Target: an autophagy-related protein from fabids (the sequence may be one domain of it).

Target sequence: MPERRQAEAARIREKYPDRIPVIVERAEKTDVPEIDKKKYLVPADLTVGQFVYVVRKRIKLSPEKAIFIFVKNILPPTAAMMSAIYEENKDEDGFLYMTYSGENTFGMMI

Starting binder, a 70-residue minibinder: QEDEEEEWDEAFLFDIAELLLSELRRSRDRAERRRLIRQLRSLLRFMRENESSGGERELRRFVREFRRLQ

This is the structural model for those sequences.
């Protein structure tokens, strides 16, 4: 499986250098809905805020419910470019891993 | 055999296109509009090249609105 994702990410990055492969997963111990599909081919020039907006629609979250999307357990700035987040945080397999939760658990742990 | 292979969310691209079109529709700043037009042109090209799930009608609609907003 890791070799499959690595080959997939390498092929995509070579063919589409302005796209980034992202995996979005639900955090453990949260009550927000499970996302239907986890793999996203994201325009590199999208902001984090634009991406989060679209992810909320994919989750079908009620408008009054909050959602937080983390990279390596850190909440990225909404104005950051997804390309910058990718280059700084991509996994060895070439995917960017993001986790969403209805709670800001790091804020509570501090 | 296990089904461990996860599918790409193709509908995500439609949601991005709708968001970018919405932003272009309300934008009055020349630099912002230029950036949005470049983003949309790139996205719509990608969607056309990777049209594997029967989204051709949606793509034509997005292209038509994109042309109107320029």

Every structure here is modelled, and every effect on binding is a computed score rather than a laboratory result.

## Trial 1: positions 39 and 43

Is the pair Q to S at position 39 and L to K at position 43 an upgrade over the current lead, here the starting design, for binding? Both positions lie on the binder's helix 2. Q39 packs on the target's D45 and hydrogen-bonds to its backbone, while L43 sits at the edge of the target's R19 and P43.

Prediction: No, it's a downgrade, and the starting design stays in the lead.

S39 still hydrogen-bonds to D45 but loses the packing. K43 packs on P43 and forms a salt bridge with D45. On paper that looks like a fair exchange, so the contacts don't explain the decline.

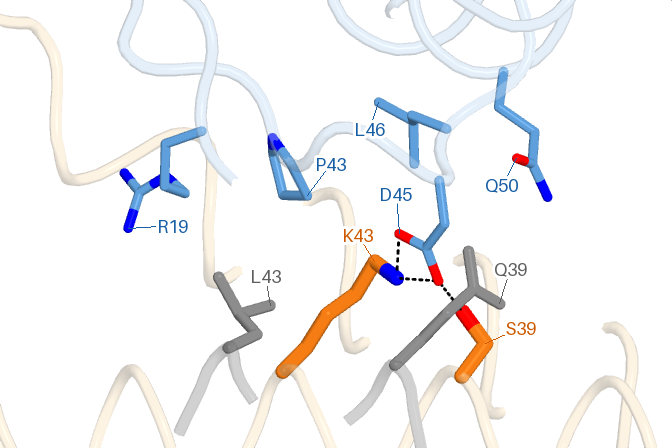
Close-up of Q to S at position 39 and L to K at position 43, old side chains gray, new ones orange, and the target's R19, P43, D45, L46 and Q50 blue. Here and below, any dashes link polar atoms that lie close in one sampled model; the text follows the consensus of the predictions, so the two can differ.

## Trial 2: positions 6 and 39

Could you tell me whether E to D at position 6, with Q to H at position 39, weakens or strengthens the binder's grip on the target? E6, on helix 1, forms a salt bridge with the target's R5, and its backbone hydrogen-bonds to K39. Q39 holds D45 as before.

Prediction: It weakens the grip, and the lead is unchanged.

D6 keeps the backbone hydrogen bond but pairs with K39 instead of R5. H39 packs on P43, D45 and L46 without Q39's hydrogen bond. Losing that polar contact may cost more than the extra packing returns, though the two swaps can't be separated.

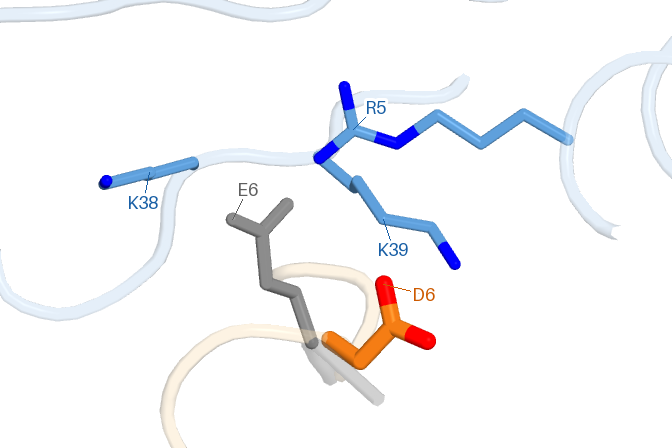
Close-up of E to D at position 6, with the target's R5, K38 and K39.

## Trial 3: positions 4, 9, 12 and 23

Is complex formation with the target favoured or disfavoured by E to R at position 4, D to S at position 9, F to Y at position 12 and E to N at position 23? E4 has no steady contact. D9 packs on the target's K37 and Y40, hydrogen-bonds to K39 and Y40, and forms a salt bridge with R58. F12 packs on Y40, V42, F51 and V54, and E23 hydrogen-bonds to Q50.

Prediction: Strongly disfavoured; the starting design still leads.

S9 loses the salt bridge, and N23 loses its hydrogen bond. Y12 packs on Y40, L41, V54 and R58 and hydrogen-bonds to the backbone of L41, but gives up V42 and F51. Losing a charge pair and some nonpolar packing together probably hurts; no single swap can be blamed.

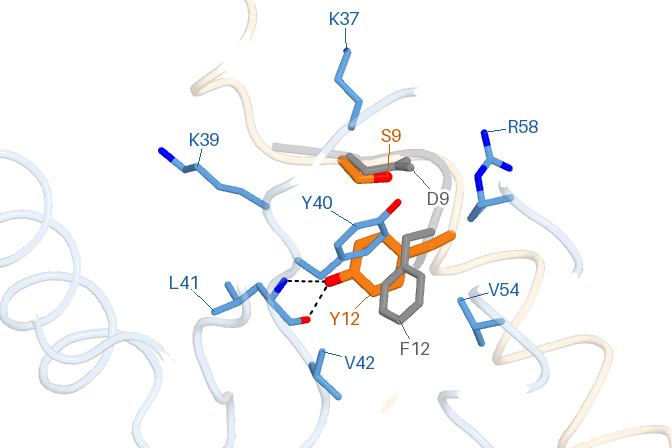
Close-up of F to Y at position 12 and D to S at position 9, with the target's K37, K39, Y40, L41, V42, V54 and R58.

## Trial 4: positions 6 and 42

Is the target predicted to be bound less tightly after E to P at position 6 and S to N at position 42? E6 has its salt bridge with the target's R5 and a backbone hydrogen bond to K39. The backbone of S42, on helix 2, hydrogen-bonds to R19.

Prediction: No, more tightly. Both swaps carry forward in a new current lead.

P6 packs on the target's K38 and K39, while N42 only skims R19 and D45. Nearby, the binder's E5 now forms a salt bridge with K39, and the backbone of E7 hydrogen-bonds to that of K38. These neighbouring contacts may make up for the lost ones, but the swaps were not tested apart.

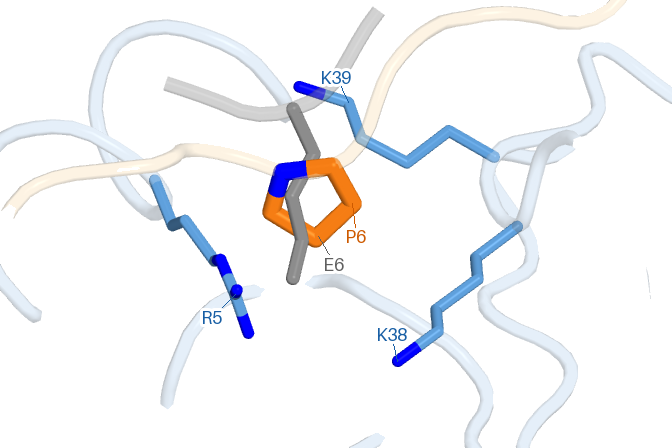
Close-up of E to P at position 6, with the target's R5, K38 and K39.

## Trial 5: positions 5, 6, 16 and 43

Tell me if E to G at position 5, P to S at position 6, I to D at position 16 and L to Y at position 43 compromise binding. E5 forms salt bridges with the target's R5 and K39, though it also sits near the target's like-charged E8. P6 packs on K38 and K39, I16 on P43, L46 and V54, and L43 lies at the edge of R19 and P43.

Prediction: Yes, binding is badly compromised, and the trial 4 design keeps the lead.

The binder settles in a different pose. G5 and S6 hold little, D16 packs only on Q50, and Y43 reaches L46 and Q50. A charge at position 16, where a nonpolar side chain met nonpolar neighbours, is a likely contributor.

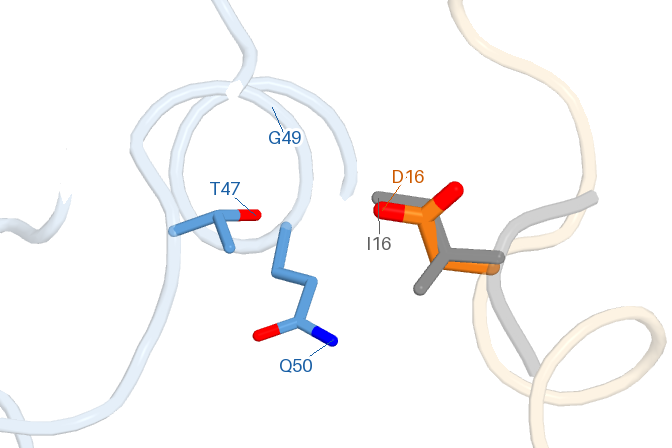
Close-up of I to D at position 16, the old binder laid onto the new pose, with the target's T47, G49 and Q50.

## Trial 6: positions 4 and 9

Is the pair E to F at position 4 and D to Q at position 9 an upgrade over the current lead for binding? E4 touches nothing steadily. D9 has its packing on the target's K37 and Y40, its hydrogen bonds to K39 and Y40, and its salt bridge with R58.

Prediction: No, it's a sideways move, so the lead stays put.

F4 packs on the target's I12, K39, Y40 and L41, and Q9 hydrogen-bonds to the backbone of K39 and L41. In exchange, D9's salt bridge and those of E5 disappear. New nonpolar packing and lost charge pairs may roughly cancel.

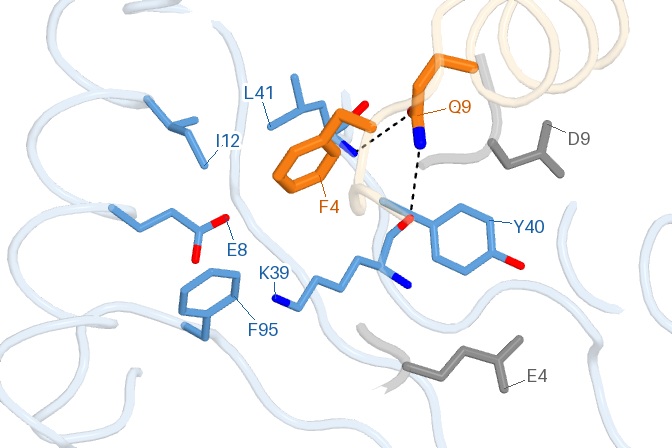
Close-up of D to Q at position 9 and E to F at position 4, the old binder laid onto the new pose, with the target's E8, I12, K39, Y40, L41 and F95.

## Trial 7: positions 12, 15, 19 and 23

Does the combination of F to W at position 12, D to S at position 15, L to V at position 19 and E to D at position 23 weaken or strengthen the binder's grip on the target? All four lie on helix 1. F12 packs on the target's Y40, L41, V42 and V54. D15 packs on V54 and forms salt bridges with K57 and R58. L19 packs on Q50 and Y53, and E23 hydrogen-bonds to Q50.

Prediction: It weakens the grip severely, and the trial 4 design still leads.

W12 gains P43 but loses V54. S15 has no salt bridge, V19 swaps Q50 for V54 and K57, and D23 loses its hydrogen bond. The missing acid opposite two basic residues is a plausible part of the cost.

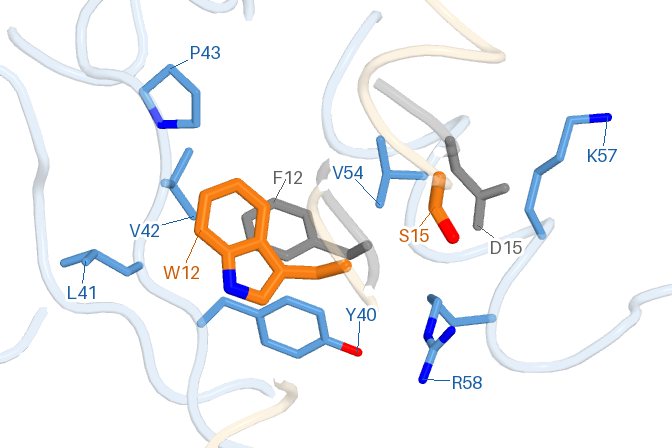
Close-up of F to W at position 12 and D to S at position 15, with the target's Y40, L41, V42, P43, V54, K57 and R58.

## Trial 8: positions 8 and 9

Is complex formation with the target favoured or disfavoured by W to G at position 8 and D to G at position 9? W8 covers the target's E8, I12, P21, K39, Y40, L41 and F95 and hydrogen-bonds to E8. D9 keeps the contacts described in trial 6.

Prediction: Neither; formation is essentially unaffected, and the lead remains.

G8 only grazes R19 and L41, and G9 holds nothing. The pose shifts, so that P6 packs on L41 and E7 on Y40. That shift may compensate, but the contacts don't fully explain how so large a loss goes unpunished.

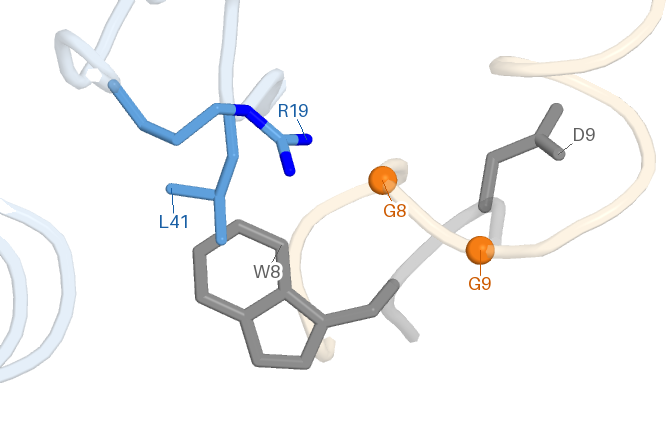
Close-up of W to G at position 8 and D to G at position 9, the old binder laid onto the new pose, with the target's R19 and L41.

## Trial 9: positions 7, 9, 12 and 19

Is the target predicted to be bound less tightly after E to K at position 7, D to Q at position 9, F to M at position 12 and L to A at position 19? E7 packs on the target's K37 and makes backbone hydrogen bonds with K38 and K39. D9, F12 and L19 have the contacts already described for this lead.

Prediction: Yes, far less tightly, and the lead does not change.

K7 and Q9 hold nothing steadily, M12 keeps only Y40, and A19 only Y53. Putting a lysine near the target's K37, K38 and K39 invites repulsion, and the smaller A19 covers less surface.

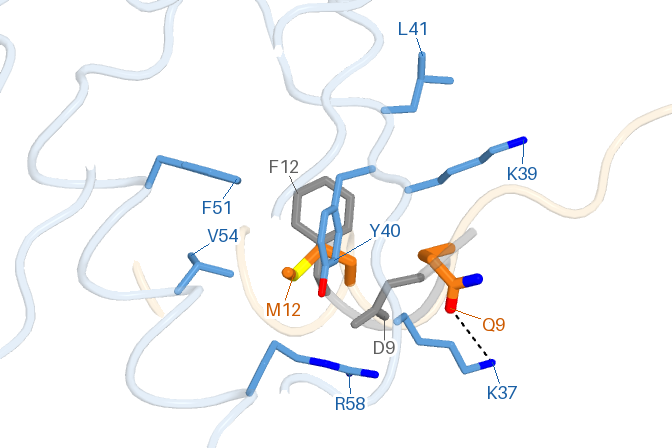
Close-up of F to M at position 12 and D to Q at position 9, with the target's K37, K39, Y40, L41, F51, V54 and R58.

## Trial 10: positions 3, 4, 8 and 9

Tell me if D to E at position 3, E to F at position 4, W to E at position 8 and D to Q at position 9 compromise binding. D3 and E4 have no steady contacts. W8 covers its broad patch from I12 to F95, and D9 has its hydrogen bonds and salt bridge.

Prediction: They don't; they strengthen it. All four swaps join the new current lead.

F4 now packs on the target's I12, P21, K39, Y40, L41 and F95, nearly the whole patch W8 covered. E3 forms a salt bridge with K39, and Q9 hydrogen-bonds to the backbone of K39 and L41. One aromatic residue probably replaces another here, freeing position 8 for a polar one.

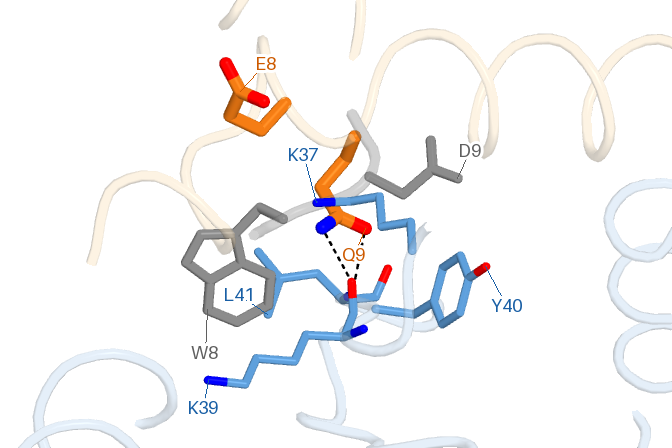
Close-up of W to E at position 8 and D to Q at position 9, the old binder laid onto the new pose, with the target's K37, K39, Y40 and L41.

## Trial 11: positions 1, 13, 23 and 51

Is the set Q to G at position 1, L to F at position 13, E to Q at position 23 and E to V at position 51 an upgrade over the current lead for binding? Q1 skims the target's E8, L13 and E51 have no steady contact, and E23 hydrogen-bonds to Q50.

Prediction: Yes, it's an upgrade, and all four swaps carry forward.

The backbone of G1 hydrogen-bonds to the target's E8, F13 packs on L41, and Q23 keeps the bond to Q50. V51 still touches nothing. The larger F13 may help by covering more nonpolar surface, but the credit is shared.

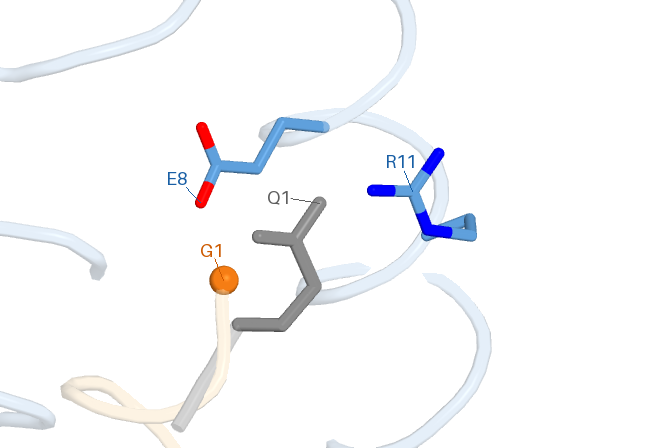
Close-up of Q to G at position 1, with the target's E8 and R11.

## Trial 12: positions 4, 12, 15 and 35

Do F to Y at position 4, F to Y at position 12, D to M at position 15 and R to S at position 35 weaken or strengthen the binder's grip on the target? F4 packs on the target's I12, P21, K39, Y40 and F95. F12 packs on Y40, V42, F51 and V54, D15 pairs with K57 and R58, and R35 touches nothing.

Prediction: They weaken it severely, so the trial 11 design keeps the lead.

Y4 loses P21 and Y40 but gains L41. Y12 loses V42 but gains L41, including a hydrogen bond to its backbone. M15 still packs on K57 and R58, yet being uncharged it cannot form salt bridges, a likely part of the loss.

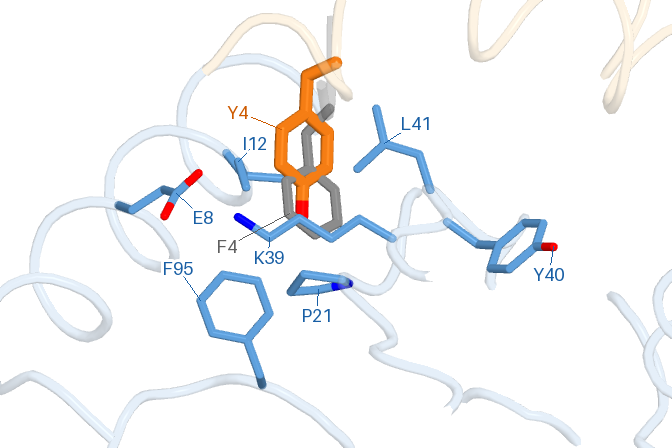
Close-up of F to Y at position 4, with the target's E8, I12, P21, K39, Y40, L41 and F95.

## Trial 13: positions 3, 15, 19 and 43

Is complex formation with the target favoured or disfavoured by E to M at position 3, D to P at position 15, L to V at position 19 and L to M at position 43? E3 has a salt bridge with the target's K39 and a backbone hydrogen bond to K37. D15 and L19 hold their usual partners, and L43 skims R19 and P43.

Prediction: Strongly disfavoured, and the lead stands.

M3 packs broadly, from E8 to F95, but F4 loses P21 and F95 as the pose shifts. P15 has no salt bridge, V19 trades Q50 for V54, and M43 changes little. Proline within a helix tends to disrupt it, which may add to the lost charge pairing.

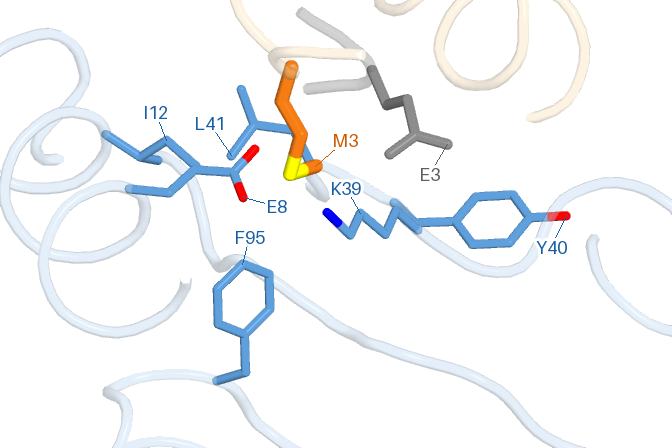
Close-up of E to M at position 3, with the target's E8, I12, K39, Y40, L41 and F95.

## Trial 14: positions 1, 3, 13 and 23

Is the target predicted to be bound less tightly after G to N at position 1, E to S at position 3, F to Y at position 13 and Q to L at position 23? G1's backbone holds the target's E8, E3 holds K37 and K39, F13 packs on L41, and Q23 hydrogen-bonds to Q50.

Prediction: No, about equally tightly, so the lead is kept.

N1, S3 and L23 lose their firm contacts. Y13 packs on P43 and hydrogen-bonds to the backbone of L41, while the binder's E2 forms a salt bridge with K37. One acid may be standing in for another beside the target's lysines.

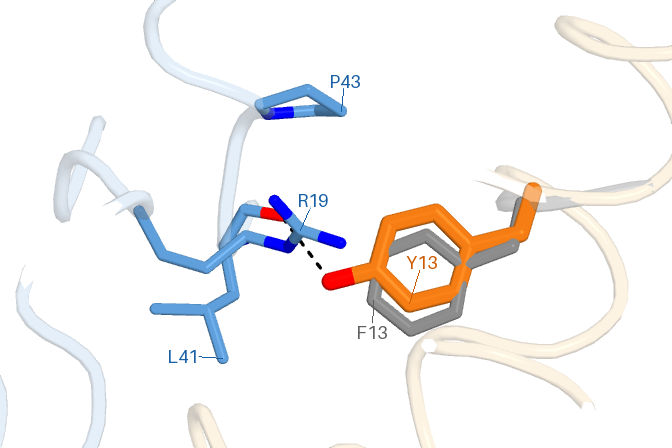
Close-up of F to Y at position 13, with the target's R19, L41 and P43.

## Trial 15: positions 3, 4, 5 and 12

Tell me if E to I at position 3, F to Y at position 4, E to Q at position 5 and F to D at position 12 compromise binding. E3, F4 and F12 have the contacts already described, and E5 hydrogen-bonds to the target's Y16.

Prediction: Yes, binding is severely compromised, and the lead holds.

I3 barely meets E8, and Q5 holds nothing. Y4 keeps most of its packing and gains a hydrogen bond to the backbone of Y40. D12 forms salt bridges with K37 and R58 but abandons Y40, V42, F51 and V54; those charge pairs probably don't repay the lost nonpolar packing.

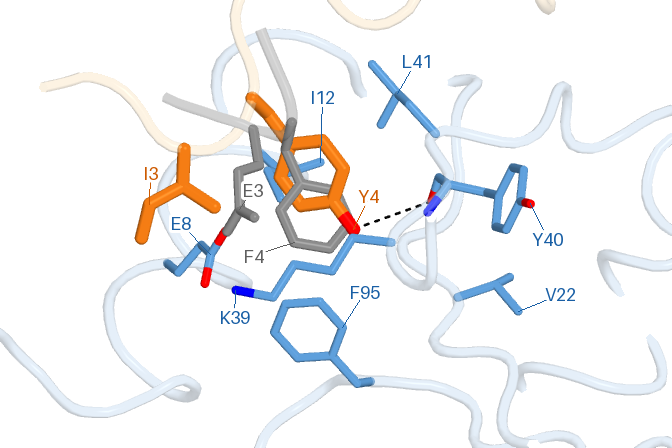
Close-up of F to Y at position 4 and E to I at position 3, with the target's E8, I12, V22, K39, Y40, L41 and F95.

## Trial 16: positions 15, 19, 42 and 46

Is the set D to E at position 15, L to Y at position 19, N to H at position 42 and F to R at position 46 an upgrade over the current lead for binding? D15 pairs with the target's K57 and R58, L19 packs on Q50 and Y53, N42 hydrogen-bonds to D45, and F46 packs on Y16 and R19.

Prediction: No, it's a major downgrade, and the lead is unchanged.

E15 keeps only the R58 salt bridge, Y19 retains both partners, and H42 loses its hydrogen bond. R46 pairs with D18 but leaves Y16 and R19. Losing that aromatic packing may matter, though the swaps came together.

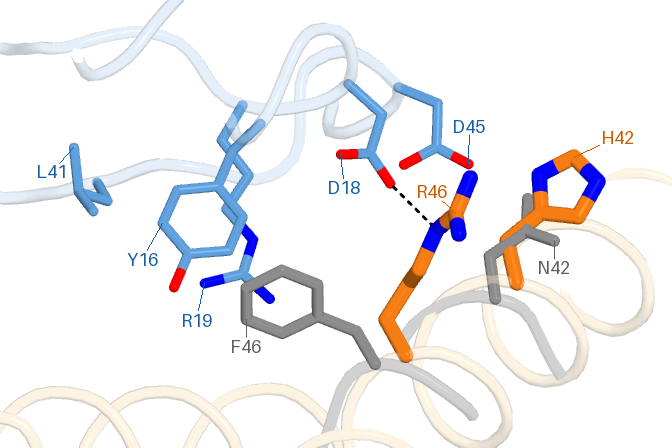
Close-up of F to R at position 46 and N to H at position 42, with the target's Y16, D18, R19, L41 and D45.

## The overall best

The design from trial 11 finishes as the overall best, predicted to bind far better than the start.

Final binder: GEEFEPEEQEAFFFDIAELLLSQLRRSRDRAERRRLIRQLRNLLRFMRENVSSGGERELRRFVREFRRLQ

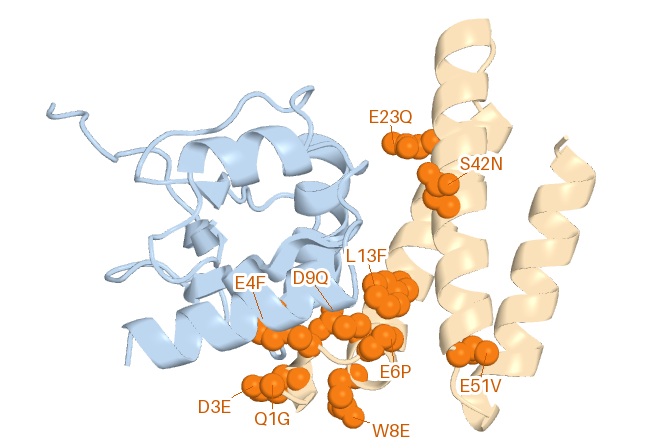
The whole final complex, target pale blue and binder pale orange, with the side chains that differ from the start shown as orange spheres.

## What this target wants from a binder

The predictions favor a nonpolar centre on helix 1. Keep F at position 12, against the target's Y40, V42, F51 and V54: Y, W, M and D all appeared in designs that fell far behind. Keep I at 16 and L at 19 too, although their replacements were never tested alone.

Position 4 suits F, which covers I12, P21, Y40 and F95. With it in place, position 8 needs no tryptophan. Both sets containing Y at position 4 did badly, but other swaps came with it. Position 13 accepts F or Y.

Charge belongs at the rim. D at position 15 faces K57 and R58, and S, M, P and even E there all came in losing sets. An acid near the target's K37 and K39 also seems useful, with E at position 3 in the best design, though S was tolerated there when E2 took over. Position 9 is flexible: Q works beside F4, but it also appeared in a failed set.

On helix 2, the predictions favor Q at 39 and N at 42, near D45, and F at 46 against Y16 and R19.

Avoid charge in the nonpolar centre, lysine facing the target's lysines, and the loss of the acid at position 15. Most swaps were tested in groups, so these are leanings rather than rules.